The target is thioredoxin-like protein R548 from Mimivirus: MSKDSVETNTIINTIDNTNDNTTNITKKNSVEEIITLNDFSTALGDESKGLVIIDFFTTWCGPCKRIAPDYIRMAEKYPTVSFYKINAENENLANIVAACEIVSLPTFCFFKAGKYIGRFVNADPVGLEKSIVESSQ

The starting binder is a nanobody: EVQLVESGGGLVQPGGSLTLSCAASGFTKSSYVMAWYRQAPGKKRELVAFIDSSGFAFYMDSVKGRFTISRDNAKNSVYLQMNSLRAEDTAVYYCAAERPNSDDESWGQGTLVTVSS

This is the structural model for those sequences.
């Protein structure tokens, strides 16, 4: 089975009819959810990435919900930064959540080259964005 | 079907070193994560370290700086070099393989490490 043969007609057909709002979001940097240990490894293991941020949230956390649209906006604004999220109640990742010492929500953990470099705590979009800019340098 | 066989456990004095090995067979994909877990008596099984197919490694804080995980993709083997061992490292150590995009895990039978003077 060959992946290469699909490209000849696909290029022509990418003059798309196009006004799918999800297409615009997925063509730009977006927030991705880490669900498995494999997802976590992929997020942190690609050395071509610059800053990696992980938003630890839960579905019942009000402050997490309030900042989520801002986090999405920041992902679009800073395409060299990789934005992720982890549900802190995800059983597959319980050891990761414990290792990151998550004691309040939301917590945004910052990584470069697979190494933890710091965190930002609180649903404060202005403070978070400042931290992202400072850590991107 | 994936099969995992651990070896290298034993009795060691505090401050000593051991190398654990995990030989994997039945893998048809090279992109999965290999991990070491441990379970001390009366405690829940806990992650120790993992390594992906590109060599990216992650360590729990309790072992960081003392343990090194590595893998040999040609041999389908993963290793855990354990240095500066402490009594609290005493546990049965398990090798696990976790597939991409799946909750499927394969586990070995475990190898006992005892750190005692």
């Amino acid at each position: 089975m060959s992946k290469d043969s699909v490209e000849t007609n696909t290029i022509i057909n990418t003059i798309d009819n196009t006004n799918d709002n999800t297409t615009n979001i997925t063509k730009k940097n977006s927030v991705e959810e880490i669900i498995t240990l494999n997802d976590f490894s992929t997020a942190l293991g690609d050395e071509s990435k610059g800053l990696v941020i992980i938003d630890f949230f839960t579905t019942w956390c009000g402050p997490c919900k309030r900042i989520a649209p801002d986090y999405i906006r920041m992902a679009e604004k800073y395409p060299t930064v990789s934005f992720y999220k982890i549900n802190a109640e995800n059983e597959n990742l319980a050891n990761i959540v414990a290792a990151c010492e998550i004691v309040s929500l939301p917590t945004f953990c910052f990584f470069k080259a697979g190494k933890y470099i710091g965190r930002f705590v609180n649903a404060d979009p202005v403070g978070l964005e400042k931290s992202i800019v400072e850590s991107s340098q | 079907e994936v099969q995992l066989v651990e070896s290298g456990g034993g009795l060691v004095q505090p401050g000593g070193s051991l190398t654990l090995s995990c030989a994997a067979s039945g893998f048809t994909k090279s992109s999965y994560v290999m991990a070491w877990y441990r379970q001390a008596p009366g405690k829940k099984r806990e992650l120790v370290a993992f390594i992906d197919s590109s060599g990216f490694a992650f360590y729990m804080d309790s072992v960081k700086g003392r343990f090194t995980i590595s893998r040999d993709n040609a041999k389908n083997s993963v290793y855990l070099q354990m240095n500066s061992l402490r009594a609290e490292d005493t546990a049965v150590y398990y090798c696990a393989a976790e597939r991409p995009n799946s909750d499927d895990e394969s586990w070995g039978q475990g190898t006992l490490v005892t750190v005692s003077s």

The site on the target spans two helical stretches, one with L37, N38, F40, S41, L44 and G45, the other with N95, I96 and A99, plus the loop residues I35, T36 and N92. Numbering runs sequentially along each chain and follows no antibody scheme.

Every structure and outcome here is computed, and none has been confirmed by experiment. Each round compares a variant with the template, meaning the best design so far. All replacements are in the binder.

## Round 1: S102T

Q: What is the expected affinity change for S102T, in CDR3?

A: None to speak of. Neither the starting design nor the variant can be placed reliably on the target, so there are no contacts to interpret. The template keeps S102.

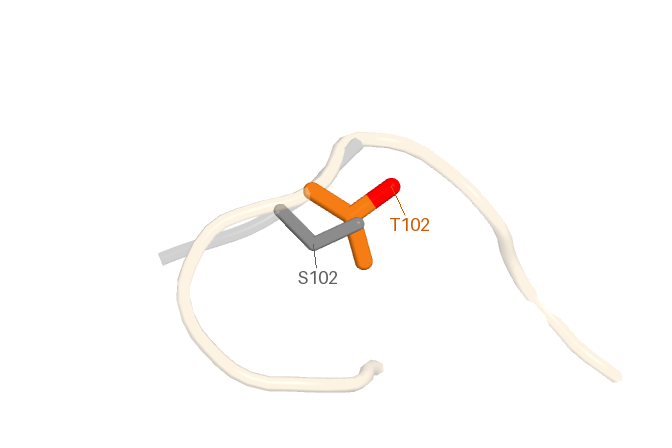
S102T, with the old side chain in gray and the new one in orange; target residues are blue in these close-ups, though none is near enough to appear here. In every panel, a dashed line is a polar contact in that particular model; a bond that most other predictions lack is treated as absent in the text.

## Round 2: D103P

Q: How is D103P, also in CDR3, expected to bind relative to the template?

A: Likely better. The binder now has a credible position on the target, with P103 resting against the target's N92. Proline removes a negative charge and restricts the backbone, either of which might help the loop settle. D103P joins the template.

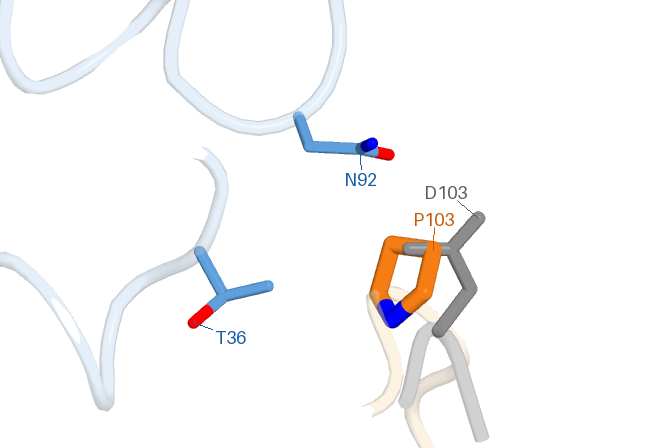
D103P beside target residues T36 and N92.

## Round 3: F56W

Q: Does F56W, in CDR2, predict a stronger binder, a weaker binder or no change?

A: A much stronger predicted binder. F56 lies against the target's S41, L44, G45 and G114. W56 keeps S41, L44 and G45 and trades G114 for F40, and its larger ring plausibly covers this helical surface better.

The binder also shifts, bringing its P103 onto the target's T36 and costing its E98 hydrogen bonds to the target's N38. F56W is carried forward.

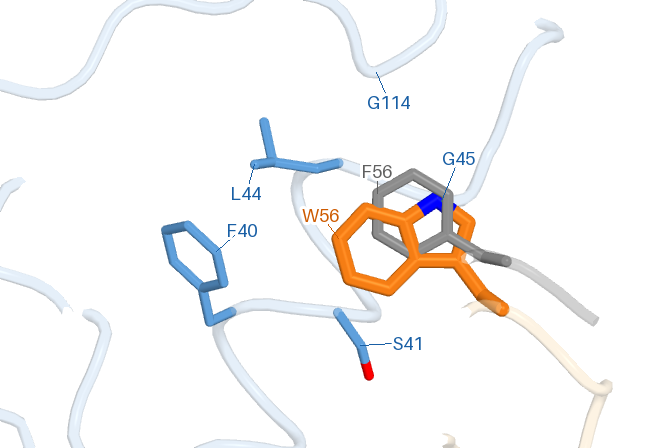
F56W with target residues F40, S41, L44, G45 and G114.

## Round 4: D52G and P103L

Q: What should happen to affinity with D52G in CDR2 and P103L in CDR3?

A: A large predicted decrease. D52 sits against the target's S41 and hydrogen-bonds to it, whereas glycine only grazes it. L103 keeps proline's contact with the target's T36 but loses N92. As the binder moves, W56 picks up the target's G114 and E98 leaves its T36. Either replacement could be responsible, and neither is kept.

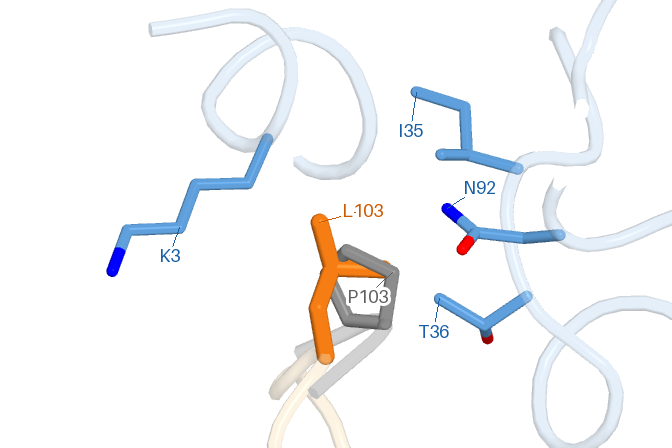
P103L with target residues K3, I35, T36 and N92.

## Round 5: N101S

Q: How is N101S, in CDR3, predicted to compare with the template?

A: Likely comparable. The binder's position changes, but neither asparagine nor serine keeps a consistent contact with the target, which may be why the swap matters little. N101 stays.

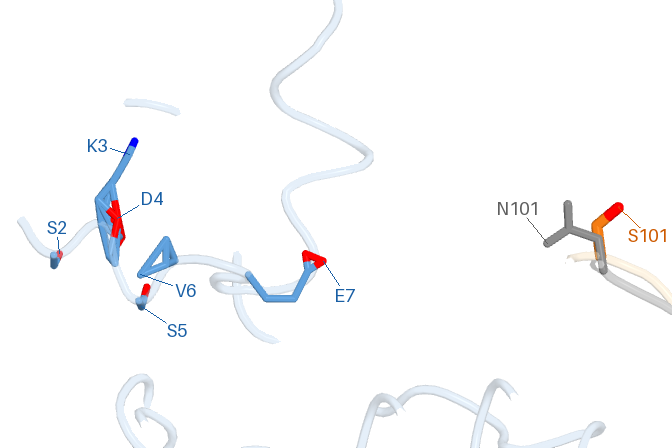
N101S with target residues S2 through E7.

## Round 6: E105D

Q: Is the CDR3 variant E105D modelled as stronger, weaker or unchanged?

A: It is modelled as a weaker binder. E105 only brushes the target's L37, and the shorter aspartate has no lasting contact. The binder shifts, and P103 comes away from the target's T36 and N92. Since the charge is the same, the cost may be indirect, through how the loop sits. The template is unchanged.

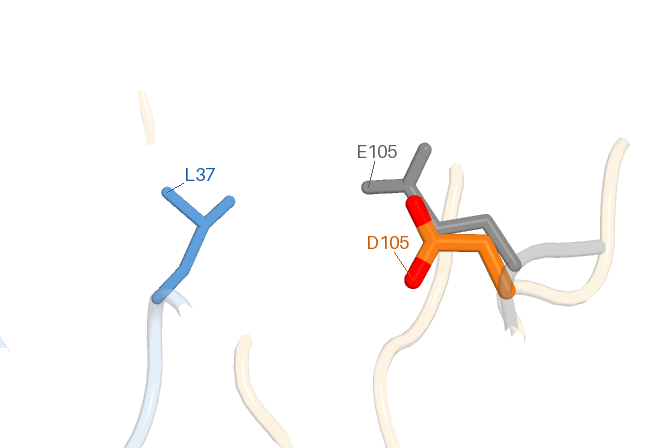
E105D near the target's L37.

## Round 7: D52Y

Q: What affinity change is expected from D52Y, in CDR2?

A: A steep predicted drop. The variant has no dependable placement on the target. Tyrosine is probably too bulky to reproduce aspartate's close hydrogen bond to the target's S41. The glycine variant also fits a need for that bond, although it carries a second replacement. D52 stays.

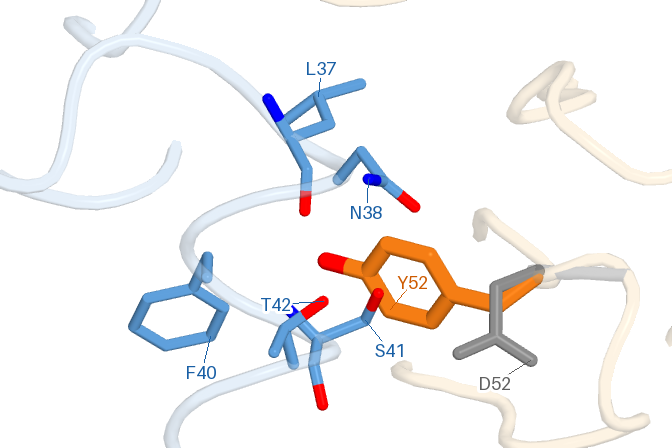
D52Y laid onto the template's pose, with target residues L37, N38, F40, S41 and T42.

## Round 8: V33Y

Q: How should V33Y, in CDR1, bind compared with the template?

A: Binding is predicted to be badly impaired. V33 nestles against the target's L37 and N38, and with tyrosine there no convincing complex emerges. A space that suits valine may have no room for an aromatic ring. The template keeps V33.

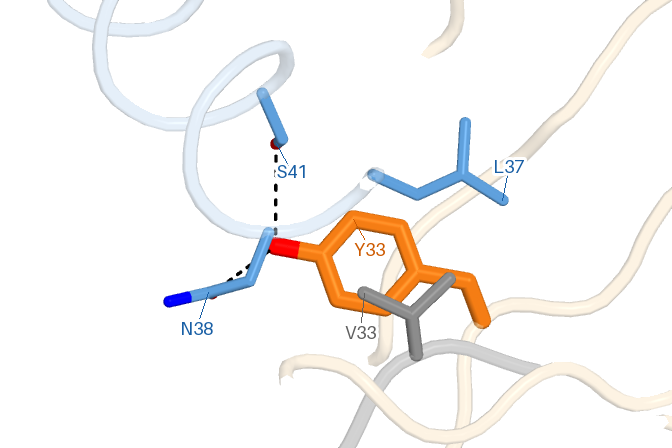
V33Y with target residues L37, N38 and S41.

## Round 9: K29F and E105L

Q: Do K29F in CDR1 and E105L in CDR3 predict stronger, weaker or unchanged binding?

A: Stronger predicted binding, which the contacts do not explain. Position 29 makes no consistent contact before or after, and L105 gives up glutamate's faint touch on the target's L37. Both replacements exchange a charge for a hydrophobic side chain and might alter how the loops sit, but neither can be credited alone. Both enter the template.

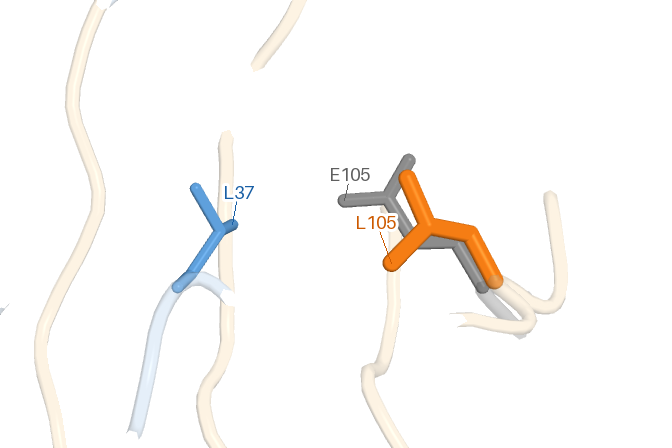
E105L near the target's L37.

## Round 10: W56F and E98F

Q: What is the expected effect on affinity of W56F in CDR2 with E98F in CDR3?

A: A large expected decrease, and the binder can no longer be placed with confidence. In the template, W56 covers the target's S41, L44 and G45. E98 lies against the target's T36 and L37 and hydrogen-bonds to the backbone of L37 and N38.

A phenylalanine side chain cannot make those bonds, and W56F reverses the gain of round 3, so both probably contribute. Neither is kept.

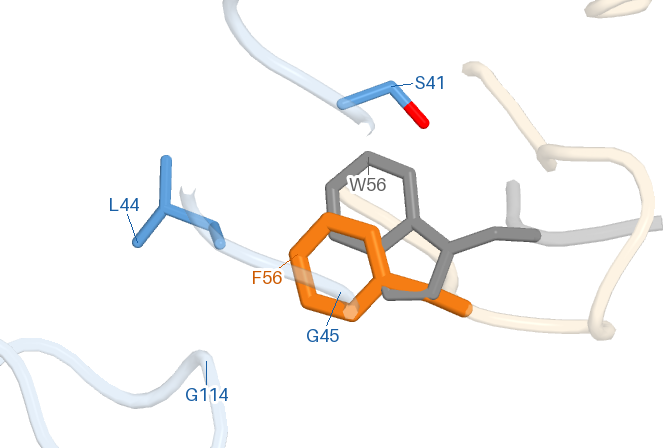
W56F with target residues S41, L44, G45 and G114.

## Round 11: V33T and F50V

Q: How is V33T in CDR1, paired with F50V in CDR2, expected to fare against the template?

A: Likely worse. T33 stays against the target's N38 and adds a hydrogen bond to it, but loses L37. F50 spans the target's L37, F40 and S41, while the smaller valine reaches only L37. Elsewhere, F58 gains the target's S41 and M60 loses its A99.

Reduced hydrophobic packing may outweigh the new bond, though the two effects cannot be separated. The template stands.

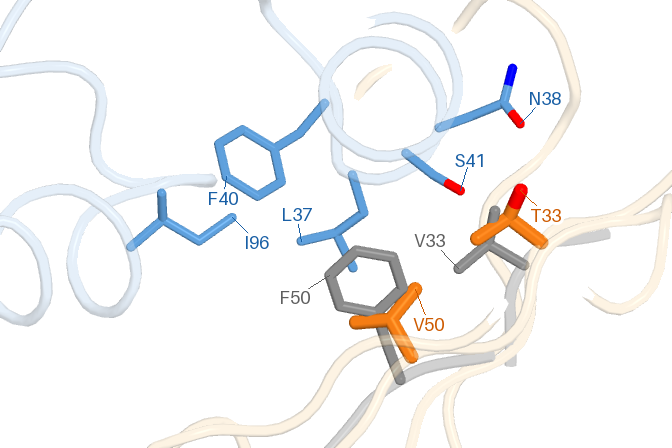
F50V and V33T with target residues L37, N38, F40, S41 and I96.

## Round 12: F58Y

Q: Does F58Y, in CDR2, come out as a stronger binder, a weaker one or neither?

A: No real change is predicted. Both rings lie against the target's F40 and I96, suggesting that the ring does the work and the hydroxyl is tolerated. In the binder's framework, L47 gains the target's I96 while M60 loses its A99. F58 stays.

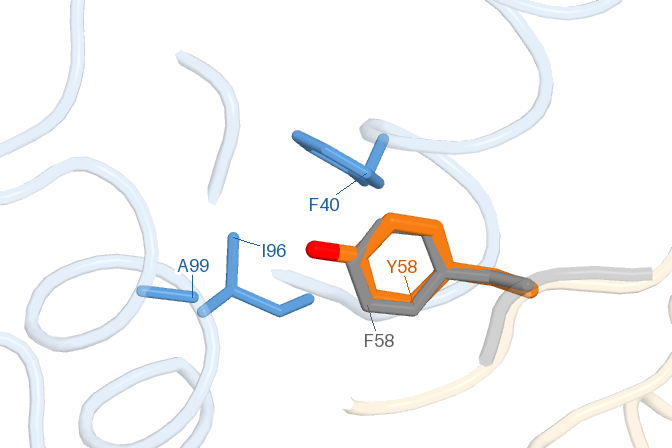
F58Y with target residues F40, I96 and A99.

## Round 13: F50L and F58R

Q: What affinity change is predicted for F50L and F58R, both in CDR2?

A: A large computed decrease, with no trustworthy bound arrangement. The two phenylalanines meet at the target's F40 and between them also cover its L37, S41 and I96. Removing both rings and bringing a charge to this largely hydrophobic patch probably undoes that packing. Each replacement's share is unknown, and both are dropped.

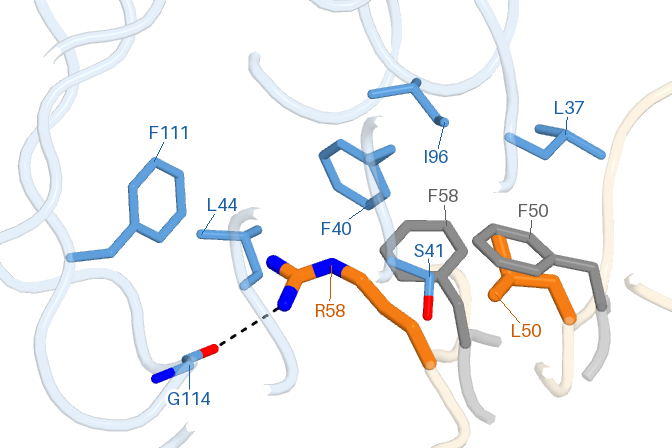
F58R and F50L with target residues including L37, F40, S41, L44 and I96.

## Round 14: F50V and S102T

Q: Relative to the template, what binding is expected from F50V in CDR2 with S102T in CDR3?

A: Much poorer binding is expected. V50 again holds the target's L37 but loses F40 and S41. The binder's V33 and M60 also lose the target's L37 and A99, respectively. Position 102 skims the target's T36 either way.

The contacts point toward F50V, though it is never tested alone and round 1 tests S102T on a different template. Neither is kept.

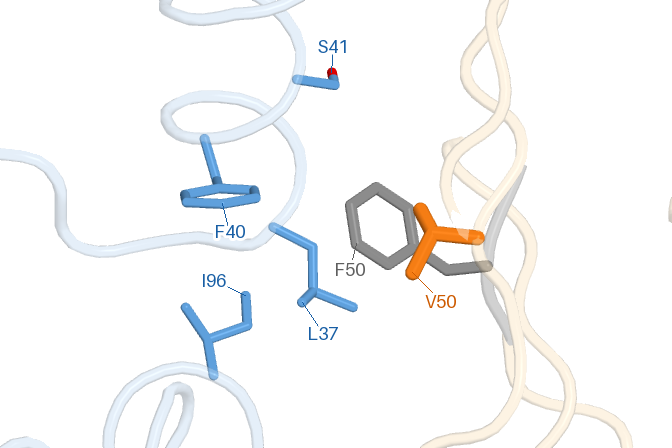
F50V with target residues L37, F40, S41 and I96.

## Round 15: V33L and W56F

Q: With V33L in CDR1 and W56F in CDR2, is predicted binding stronger, weaker or the same?

A: Predicted binding is weaker, and the contacts offer no clear reason. L33 still meets the target's L37 and N38, and F56 still meets its S41, L44 and G45. The binder's E98 even gains a hydrogen bond to N38. Round 3 suggests that the smaller ring at 56 is a cost, while leucine's own effect is unknown. The template stays as it is.

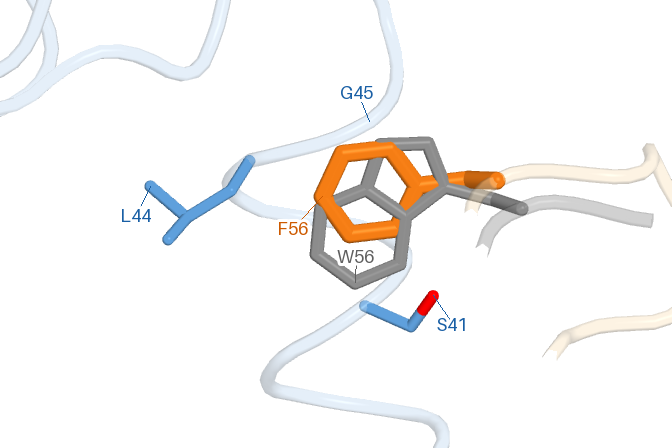
W56F with target residues S41, L44 and G45.

## What this target wants

The best design is the template from round 9, carrying K29F, F56W, D103P and E105L. It has a confidently modelled interface and is predicted to bind far better than the start.

Its sequence is: EVQLVESGGGLVQPGGSLTLSCAASGFTFSSYVMAWYRQAPGKKRELVAFIDSSGWAFYMDSVKGRFTISRDNAKNSVYLQMNSLRAEDTAVYYCAAERPNSPDLSWGQGTLVTVSS

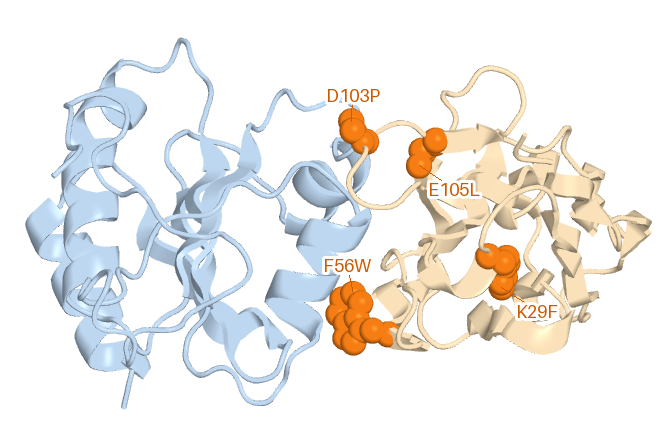
The final complex, with the target in pale blue, the binder in pale orange and the side chains that differ from the start as orange spheres.

The predictions favor an aromatic CDR2 face. F50 covers the target's L37, F40 and S41, W56 covers its S41, L44 and G45, and phenylalanine or tyrosine at 58 covers its F40 and I96. Tryptophan at 56 gives the largest gain from a single replacement.

Around those rings, the favored design has a compact V33 against the target's L37 and N38, and P103 against its T36 and N92. Acidic side chains supply hydrogen bonds, D52 to the target's S41 and E98 to the backbone of its L37 and N38. The framework also takes part: L47 makes a backbone hydrogen bond to the target's N95, and M60 rests on its N95 and A99.

The predictions disfavor tyrosine at binder positions 33 and 52, and aspartate at 105. On the less direct evidence of paired replacements, they also argue against shrinking F50, putting arginine at 58, or giving up D52, E98 or P103. Small polar swaps at 101 and 102 matter little when tried alone, while F29 and L105 are favored as a pair despite making no steady contact with the target.